Scientist: The starting design is a nanobody against the UPF0342 protein DCD97_07020 from a Bacillota bacterium.

The target is: MNVYDYAHALSKAIRASSEYRDFKKALENLEKDSAAKEMLSDFRKNQWELQQQKLSGQEISSEQEQRLSRAWEIIKLNMVIKEYLETEYRFSVMLADIQKIIGEPLEEVAALEKEKTRPEQSQSEEQQKE

The nanobody is: QVQLQESGGGLVQAGGSLRLSCAVSGIFILGVFLYWYRQAPGKQRELVAIINDEDETAYADSAKGRFTISRDNTKNTVYLQMDNLKPEDTAVYYCNAGNDLENYWGQGTQVTVSS

Modelled complex:
């Protein structure tokens, strides 16, 4: 089995995982619930607007921060949204763990390239004083 | 556990360009807001650029037209392309990842723009 066969097998295993299936089910449940969708969308729009205010150099008042925090507390009481966010996080952690495993060979190469540029060659610099 | 590692900083002449990278581990960047901040000596940390989960972007006035934030979900990496650099862009640049539950910071990378 070559590297690409294993990559396809990994993709299949991800789709069979509880992390993927739970997230997919939570996303389907969110899609069916228009009130939950609107609530989450409105929160994210408010969050985005607050960040744009910060970018424009305006200070964020404690009242604005508290309003967003209170909205978030209300959103967490919605079980459809809660399951969506929790399953999204779990799936995201699994993907990051997989990416770290796949990335280990690249980290080894990068470390070797950094060692080539380290000043460990100060001995050869002293030899070049001539 | 979540780690953010910035790279790509350095010394550059005014008018030059740099591309910063932020490698994210411990969480996949799908569905999160990603940020670049900077802190010049003696100044407070300031927000420079944002990219949200739908790839919408926004920039501080000081960065508009010169800086571009982007991401690659397959590499779990966020970027800041900085063009036409000015001495006032000299700062430590930090990447930040936030979602509805968590907020994570990198250690920063130094950018120095000589006049």
């Amino acid at each position: 089995m070559n590297v690409y066969d294993y990559a396809h097998a990994l993709s299949k295993a991800i789709r069979a995982s509880s992390e993927y299936r739970d997230f997919k089910k939570a996303l389907e449940n969110l899609e069916k619930d228009s009130a939950a969708k609107e609530m989450l969308s409105d929160f994210r729009k408010n969050q985005w607007e607050l960040q744009q205010q910060k970018l424009s150099g305006q200070e964020i008042s404690s009242e604005q921060e508290q309003r967003l925090s209170r909205a978030w507390e209300i959103i967490k009481l919605n079980m459809v949204i809660k399951e969506y966010l929790e399953t999204e996080y779990r799936f995201s952690v699994m993907l990051a763990d997989i990416q770290k495993i796949i990335g280990e060979p690249l980290e080894e190469v990068a470390a070797l390239e950094k060692e080539k540029t380290r000043p460990e060659q100060s001995q050869s610099e002293e030899q070049q004083k001539e | 556990q979540v780690q953010l590692q910035e790279s790509g900083g350095g010394l550059v002449q005014a008018g030059g360009s740099l591309r910063l990278s932020c490698a994210v581990s411990g969480i996949f960047i799908l569905g999160v807001f990603l940020y670049w901040y900077r802190q010049a000596p003696g100044k407070q940390r300031e927000l420079v650029a944002i990219i949200n989960d739908e790839d919408e972007t926004a920039y501080a006035d000081s960065a508009k037209g010169r800086f571009t934030i982007s991401r690659d979900n397959t590499k779990n990496t966020v970027y800041l392309q900085m063009d036409n650099l000015k001495p006032e862009d000299t700062a430590v640049y930090y990447c930040n990842a936030g979602n509805d539950l968590e907020n994570y910071w990198g250690q920063g990378t130094q950018v120095t723009v000589s006049s």

Numbering runs sequentially along each chain, without an antibody scheme. How does the binder sit?

Colleague: Every structure and effect here is predicted, and none rests on a binding measurement. The binder lies against a helical surface. Its CDR1 residues Ile27 and Phe28 cover target Tyr89, Ser92 and Leu95, while framework Thr74 and Asn76 meet target Gln99. Binder Phe33, Tyr35, Leu47, Ile50, Asn52 and Ala58 spread over target Gln47, Trp48, Gln51 and Leu55. Binder Asp53 and Asp100 form salt bridges with target Arg44, and CDR3 rests on target Trp72.

Scientist: What does p.Asn52Ile/p.Glu56Phe do in CDR2?

Colleague: It is predicted to be severely damaging. In the parent sequence, the best design so far, binder Asn52 lies against target Trp48 and binder Glu56 grazes it. Hydrophobic replacements might seem suited to a tryptophan, but this design has no reliable modelled placement, so no new contacts explain the loss.

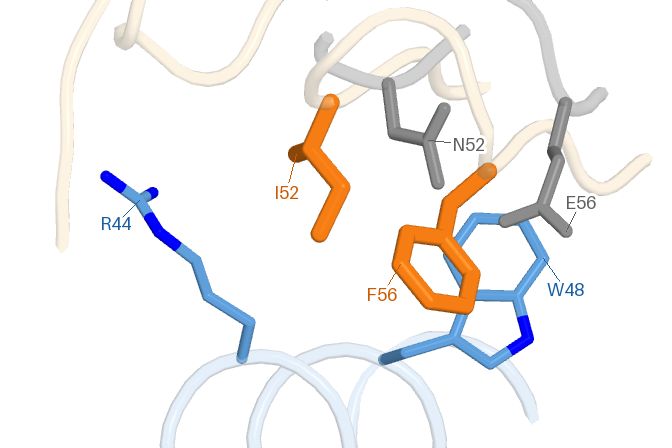
The p.Asn52Ile/p.Glu56Phe edits, with old side chains in gray, new ones in orange, and target Arg44 and Trp48 in blue. Only one of the repeated predictions is pictured each time, with dashes for its possible hydrogen bonds; the discussion ignores those that don't recur across predictions.

Scientist: And p.Phe28Ala/p.Asn52Phe?

Colleague: That pair is predicted to destabilize the complex greatly. Binder Phe28 normally hydrogen-bonds through its backbone to target Ser92 and presses against target Ser92 and Leu95. Alanine removes its ring, but the resulting pose is uncertain, and the edit beside target Trp48 may share the blame.

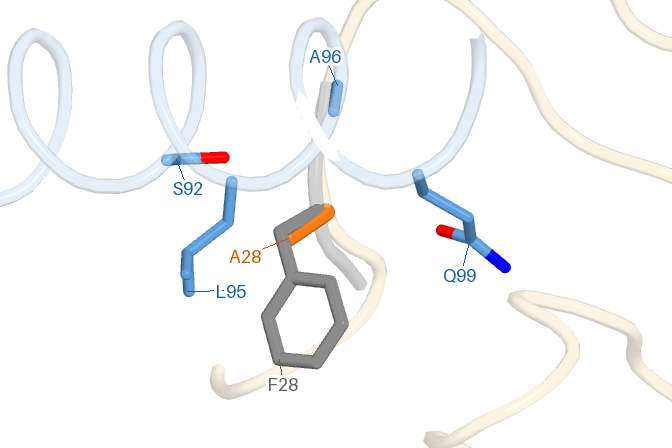
The p.Phe28Ala edit with target Ser92, Leu95, Ala96 and Gln99.

Scientist: What about p.Asn52Ile alone?

Colleague: It is predicted to be damaging, again without a dependable pose. Both hydrophobic replacements appear in losing designs, suggesting that small, polar asparagine suits this spot beside target Trp48.

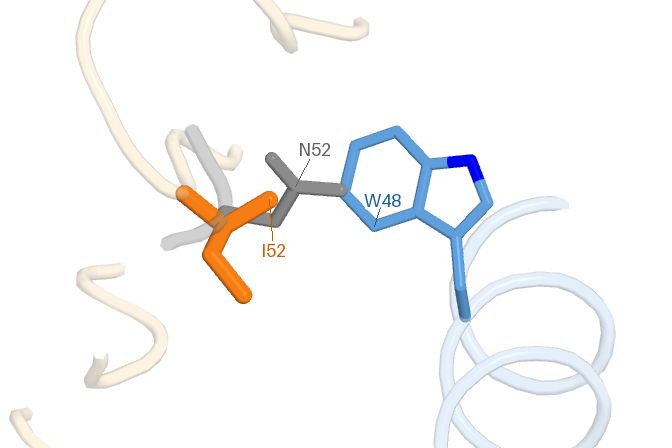
The p.Asn52Ile edit beside target Trp48.

Scientist: In CDR3, how does p.Asp100Phe/p.Leu101Lys fare?

Colleague: This design is predicted to be advantageous and becomes the parent sequence. Binder position 100 gives up its salt bridge to target Arg44, but the new ring keeps contact with target Trp72 and adds target Phe43, Gln47, Leu68 and Ser69. Binder position 101 trades packing against target Trp72 for a hydrogen bond to target Ser69, and binder Asn99 gains one to target Arg44. Covering this largely hydrophobic patch plausibly outweighs the lost charge pair, though the edits come together.

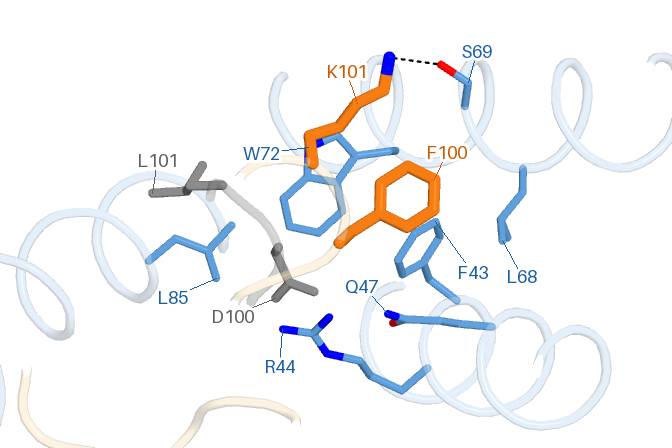
The p.Asp100Phe/p.Leu101Lys edits with target Phe43, Arg44, Gln47, Leu68, Ser69 and Trp72.

Scientist: What follows from p.Ala58Gly/p.Asn99Gln?

Colleague: The pair is predicted to stabilize the complex, and both edits carry forward. Binder Gln99 keeps the hydrogen bond to target Arg44, adds one to target Glu88, and makes backbone hydrogen bonds with target Arg44 and Gln47. Binder Gly58 only skims target Trp48, where alanine makes firmer contact. Glutamine's longer reach is a likely explanation, but its share is not isolated.

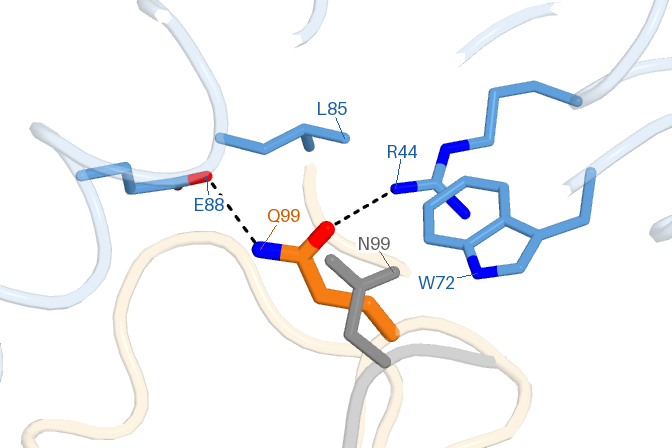
The p.Asn99Gln edit with target Arg44, Trp72, Leu85 and Glu88.

Scientist: How about p.Gly58Trp/p.Tyr59Asp?

Colleague: It is predicted to be highly damaging. Binder Trp58 reaches target Trp48, Gln52 and Leu55, while binder position 59 stays at the fringe. However, binder Tyr35 loses target Gln51, and binder Glu56 loses target Trp48. The bulky ring may win its contacts by displacing its neighbors, although the new charge could also matter.

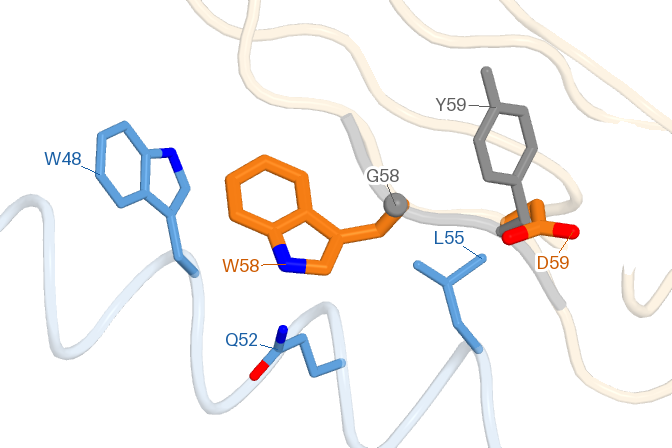
The p.Gly58Trp/p.Tyr59Asp edits with target Trp48, Gln52 and Leu55.

Scientist: And p.Gly58Asn/p.Phe100Asp?

Colleague: Together they are predicted to destabilize the complex sharply. Binder Asn58 hydrogen-bonds to target Gln52, and binder Asp100 recovers the salt bridge to target Arg44. Yet the ring's contacts with target Phe43, Leu68 and Ser69 vanish, and binder Phe33 shifts from target Arg44 and Gln47 to Trp48. The added polar bonds seem a poor substitute for aromatic packing.

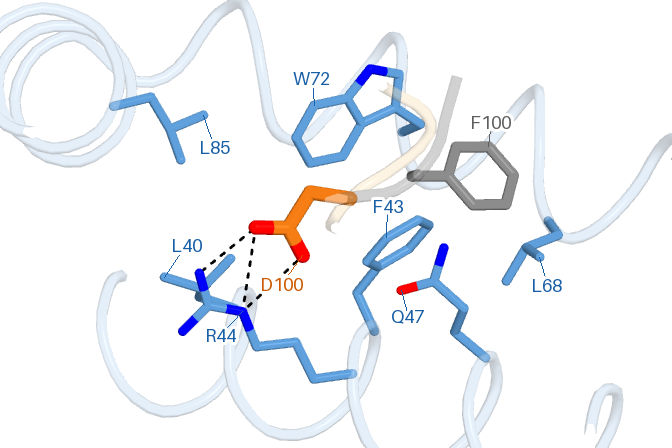
The p.Phe100Asp edit with target Phe43, Arg44, Gln47, Leu68 and Trp72.

Scientist: What does p.Ile50Gln do?

Colleague: This single CDR2 edit is predicted to be severely damaging. Binder Ile50 sits against target Trp48 and Gln51. Glutamine touches target Trp48 and Leu55 and hydrogen-bonds to target Gln52, but binder Ala60 loses target Leu55, and binder Gln99 loses its backbone bonds. A branched hydrophobic side chain here may seat the whole binding face.

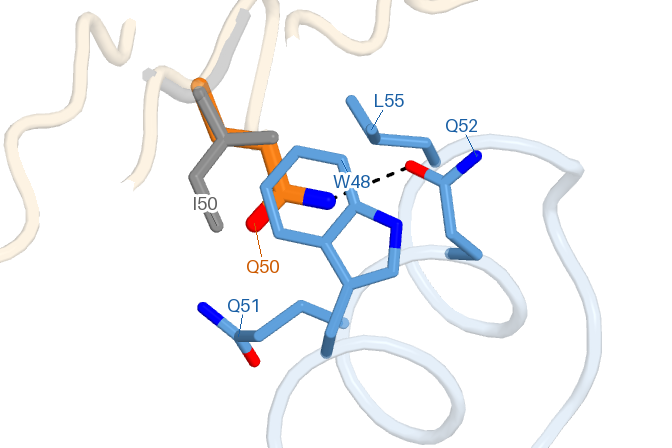
The p.Ile50Gln edit with target Trp48, Gln51, Gln52 and Leu55.

Scientist: In CDR1, what comes of p.Gly26Val/p.Ile27Phe?

Colleague: The design is predicted to be damaging. Binder Val26 settles against target Val93, while binder position 27 leaves target Tyr89 for Leu95, Ala96 and Gln99. The new phenylalanine takes over binder Phe28's backbone pairing with target Ser92 and its contact with target Leu95. The loop appears to slip by a residue into a less favorable arrangement.

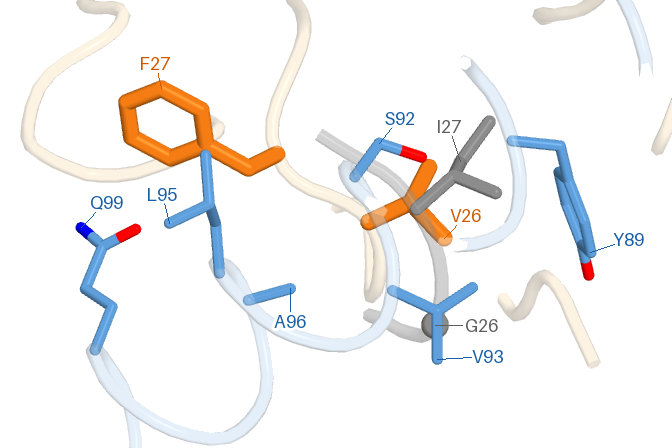
The p.Gly26Val/p.Ile27Phe edits, with the old binder laid onto the new pose, near target Tyr89, Ser92, Val93 and Leu95.

Scientist: And p.Glu102Thr in CDR3?

Colleague: It is predicted to destabilize the complex. Binder Glu102 forms a salt bridge with target Lys76, whereas the shorter, neutral threonine finds no lasting partner. Binder Phe33 also loses target Arg44, and binder Gln99 its backbone bonds, so the charge pair may help position the loop.

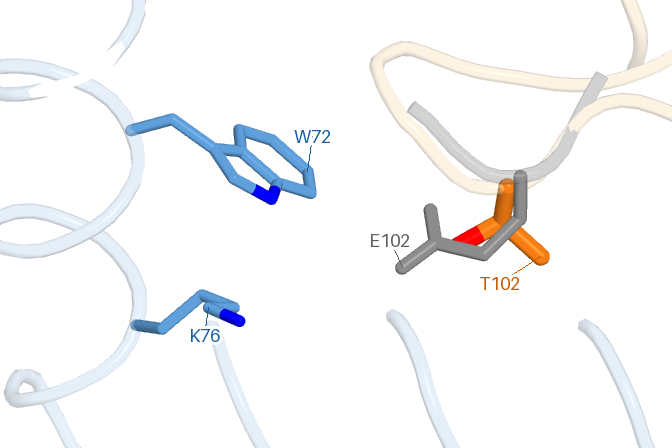
The p.Glu102Thr edit with target Trp72 and Lys76.

Scientist: How does p.Phe33Asn fare?

Colleague: That CDR1 edit is predicted to be damaging. The binder's ring rests on target Arg44 and Gln47, while asparagine hardly reaches target Gln47 and Gln51. Binder Gln99 also loses its bonds to target Arg44. Long polar side chains offer packing surface too, and asparagine seems too small to use it.

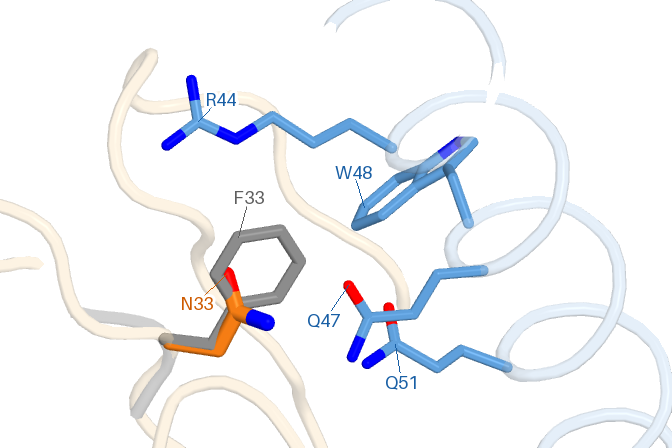
The p.Phe33Asn edit with target Arg44, Gln47, Trp48 and Gln51.

Scientist: What about p.Phe100Trp?

Colleague: It is predicted to be tolerated, with essentially no change, so the parent sequence keeps phenylalanine. Tryptophan covers the same target residues and adds a hydrogen bond to target Ser69. Either ring apparently satisfies this patch, and the extra bond brings no evident benefit.

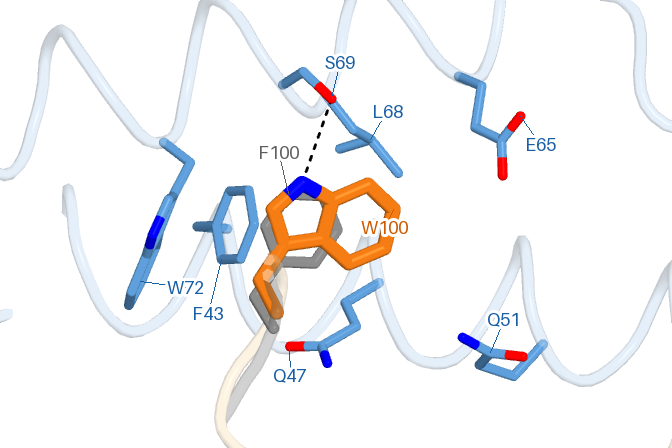
The p.Phe100Trp edit with target Phe43, Gln47, Leu68, Ser69 and Trp72.

Scientist: And p.Ile27Thr/p.Phe33Thr?

Colleague: These edits are predicted to destabilize the complex greatly. Binder position 27 loses target Tyr89, and binder position 33 loses target Arg44 and Gln47, leaving both threonines with only glancing contacts. Binder Phe28, Thr74 and Gln99 also lose backbone bonding. Binder Asp53 gains a salt bridge to target Arg44, and binder Lys75 a backbone bond to target Gln99, but these apparently cannot replace what is lost.

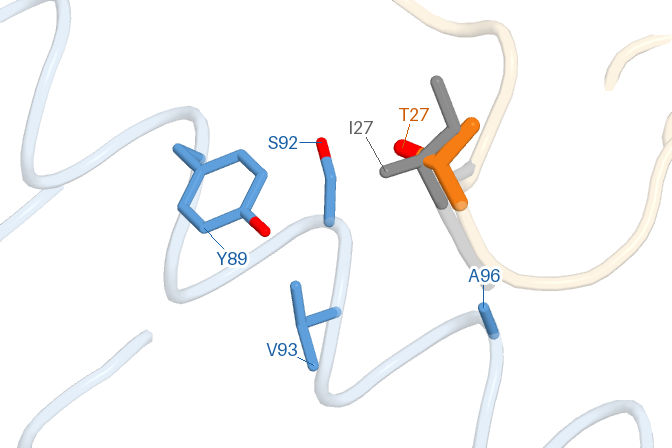
The p.Ile27Thr edit with target Tyr89, Ser92, Val93 and Ala96.

Scientist: What happens with p.Phe33Pro/p.Lys101Leu?

Colleague: The combination is predicted to be damaging. Binder Leu101 touches target Phe43, Leu68 and Trp72 as well as the Ser69 that lysine meets, and binder Phe100 gains contacts too. But binder Pro33 has no stable hold on the target, and binder Gln99 loses its bonds to target Arg44. Removing the ring probably outweighs the extra CDR3 packing.

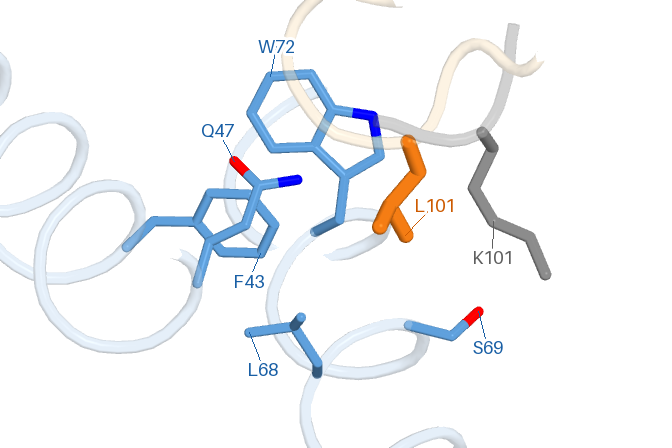
The p.Lys101Leu edit with target Phe43, Gln47, Leu68, Ser69 and Trp72.

Scientist: How about p.Phe33Trp?

Colleague: It is predicted to be advantageous and enters the parent sequence. Binder Trp33 keeps target Arg44 and Gln47 and also reaches target Trp48, although binder Ala60 loses target Leu55. The larger ring seems to span a surface that phenylalanine covers only partly, consistent with the losses in designs carrying asparagine, threonine or proline here.

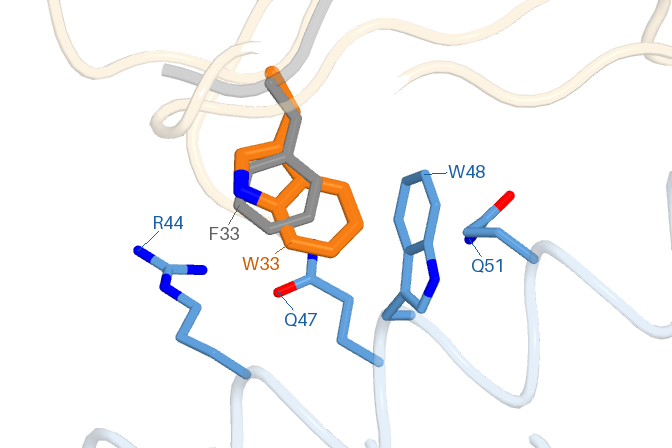
The p.Phe33Trp edit with target Arg44, Gln47, Trp48 and Gln51.

Scientist: Which design is best overall?

Colleague: The one carrying p.Phe33Trp/p.Ala58Gly/p.Asn99Gln/p.Asp100Phe/p.Leu101Lys. These edits are predicted to stabilize the complex greatly relative to the start, and the interface is modelled with confidence.

Its sequence is: QVQLQESGGGLVQAGGSLRLSCAVSGIFILGVWLYWYRQAPGKQRELVAIINDEDETGYADSAKGRFTISRDNTKNTVYLQMDNLKPEDTAVYYCNAGQFKENYWGQGTQVTVSS

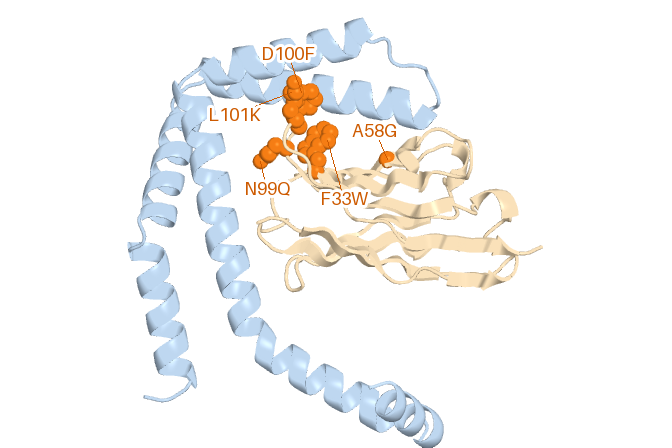
The whole final complex, with the target in pale blue, the binder in pale orange, and side chains that differ from the start as orange spheres.

Scientist: So what does this target want from a binder?

Colleague: The predictions favor aromatic anchors on the binder: tryptophan at 33, across target Arg44, Gln47 and Trp48, and phenylalanine or tryptophan at 100, against target Phe43, Leu68 and Trp72. Binder Gln99 supplies hydrogen bonds around target Arg44, and binder Lys101 one to target Ser69, though neither edit is assessed alone. They also favor keeping the binder's hydrophobic Ile50 and polar Asn52 beside target Trp48, and its Ile27 and Phe28 along target Tyr89 to Leu95. Acidic binder Glu102 seems worth keeping, although its salt bridge is not among the final design's contacts.

The predictions disfavor small side chains at binder 33, glutamine at 50, hydrophobic ones at 52 and, less certainly, bulkier residues at 26, 27 or 58. A new local contact tends not to pay when it costs established packing or backbone hydrogen bonds elsewhere.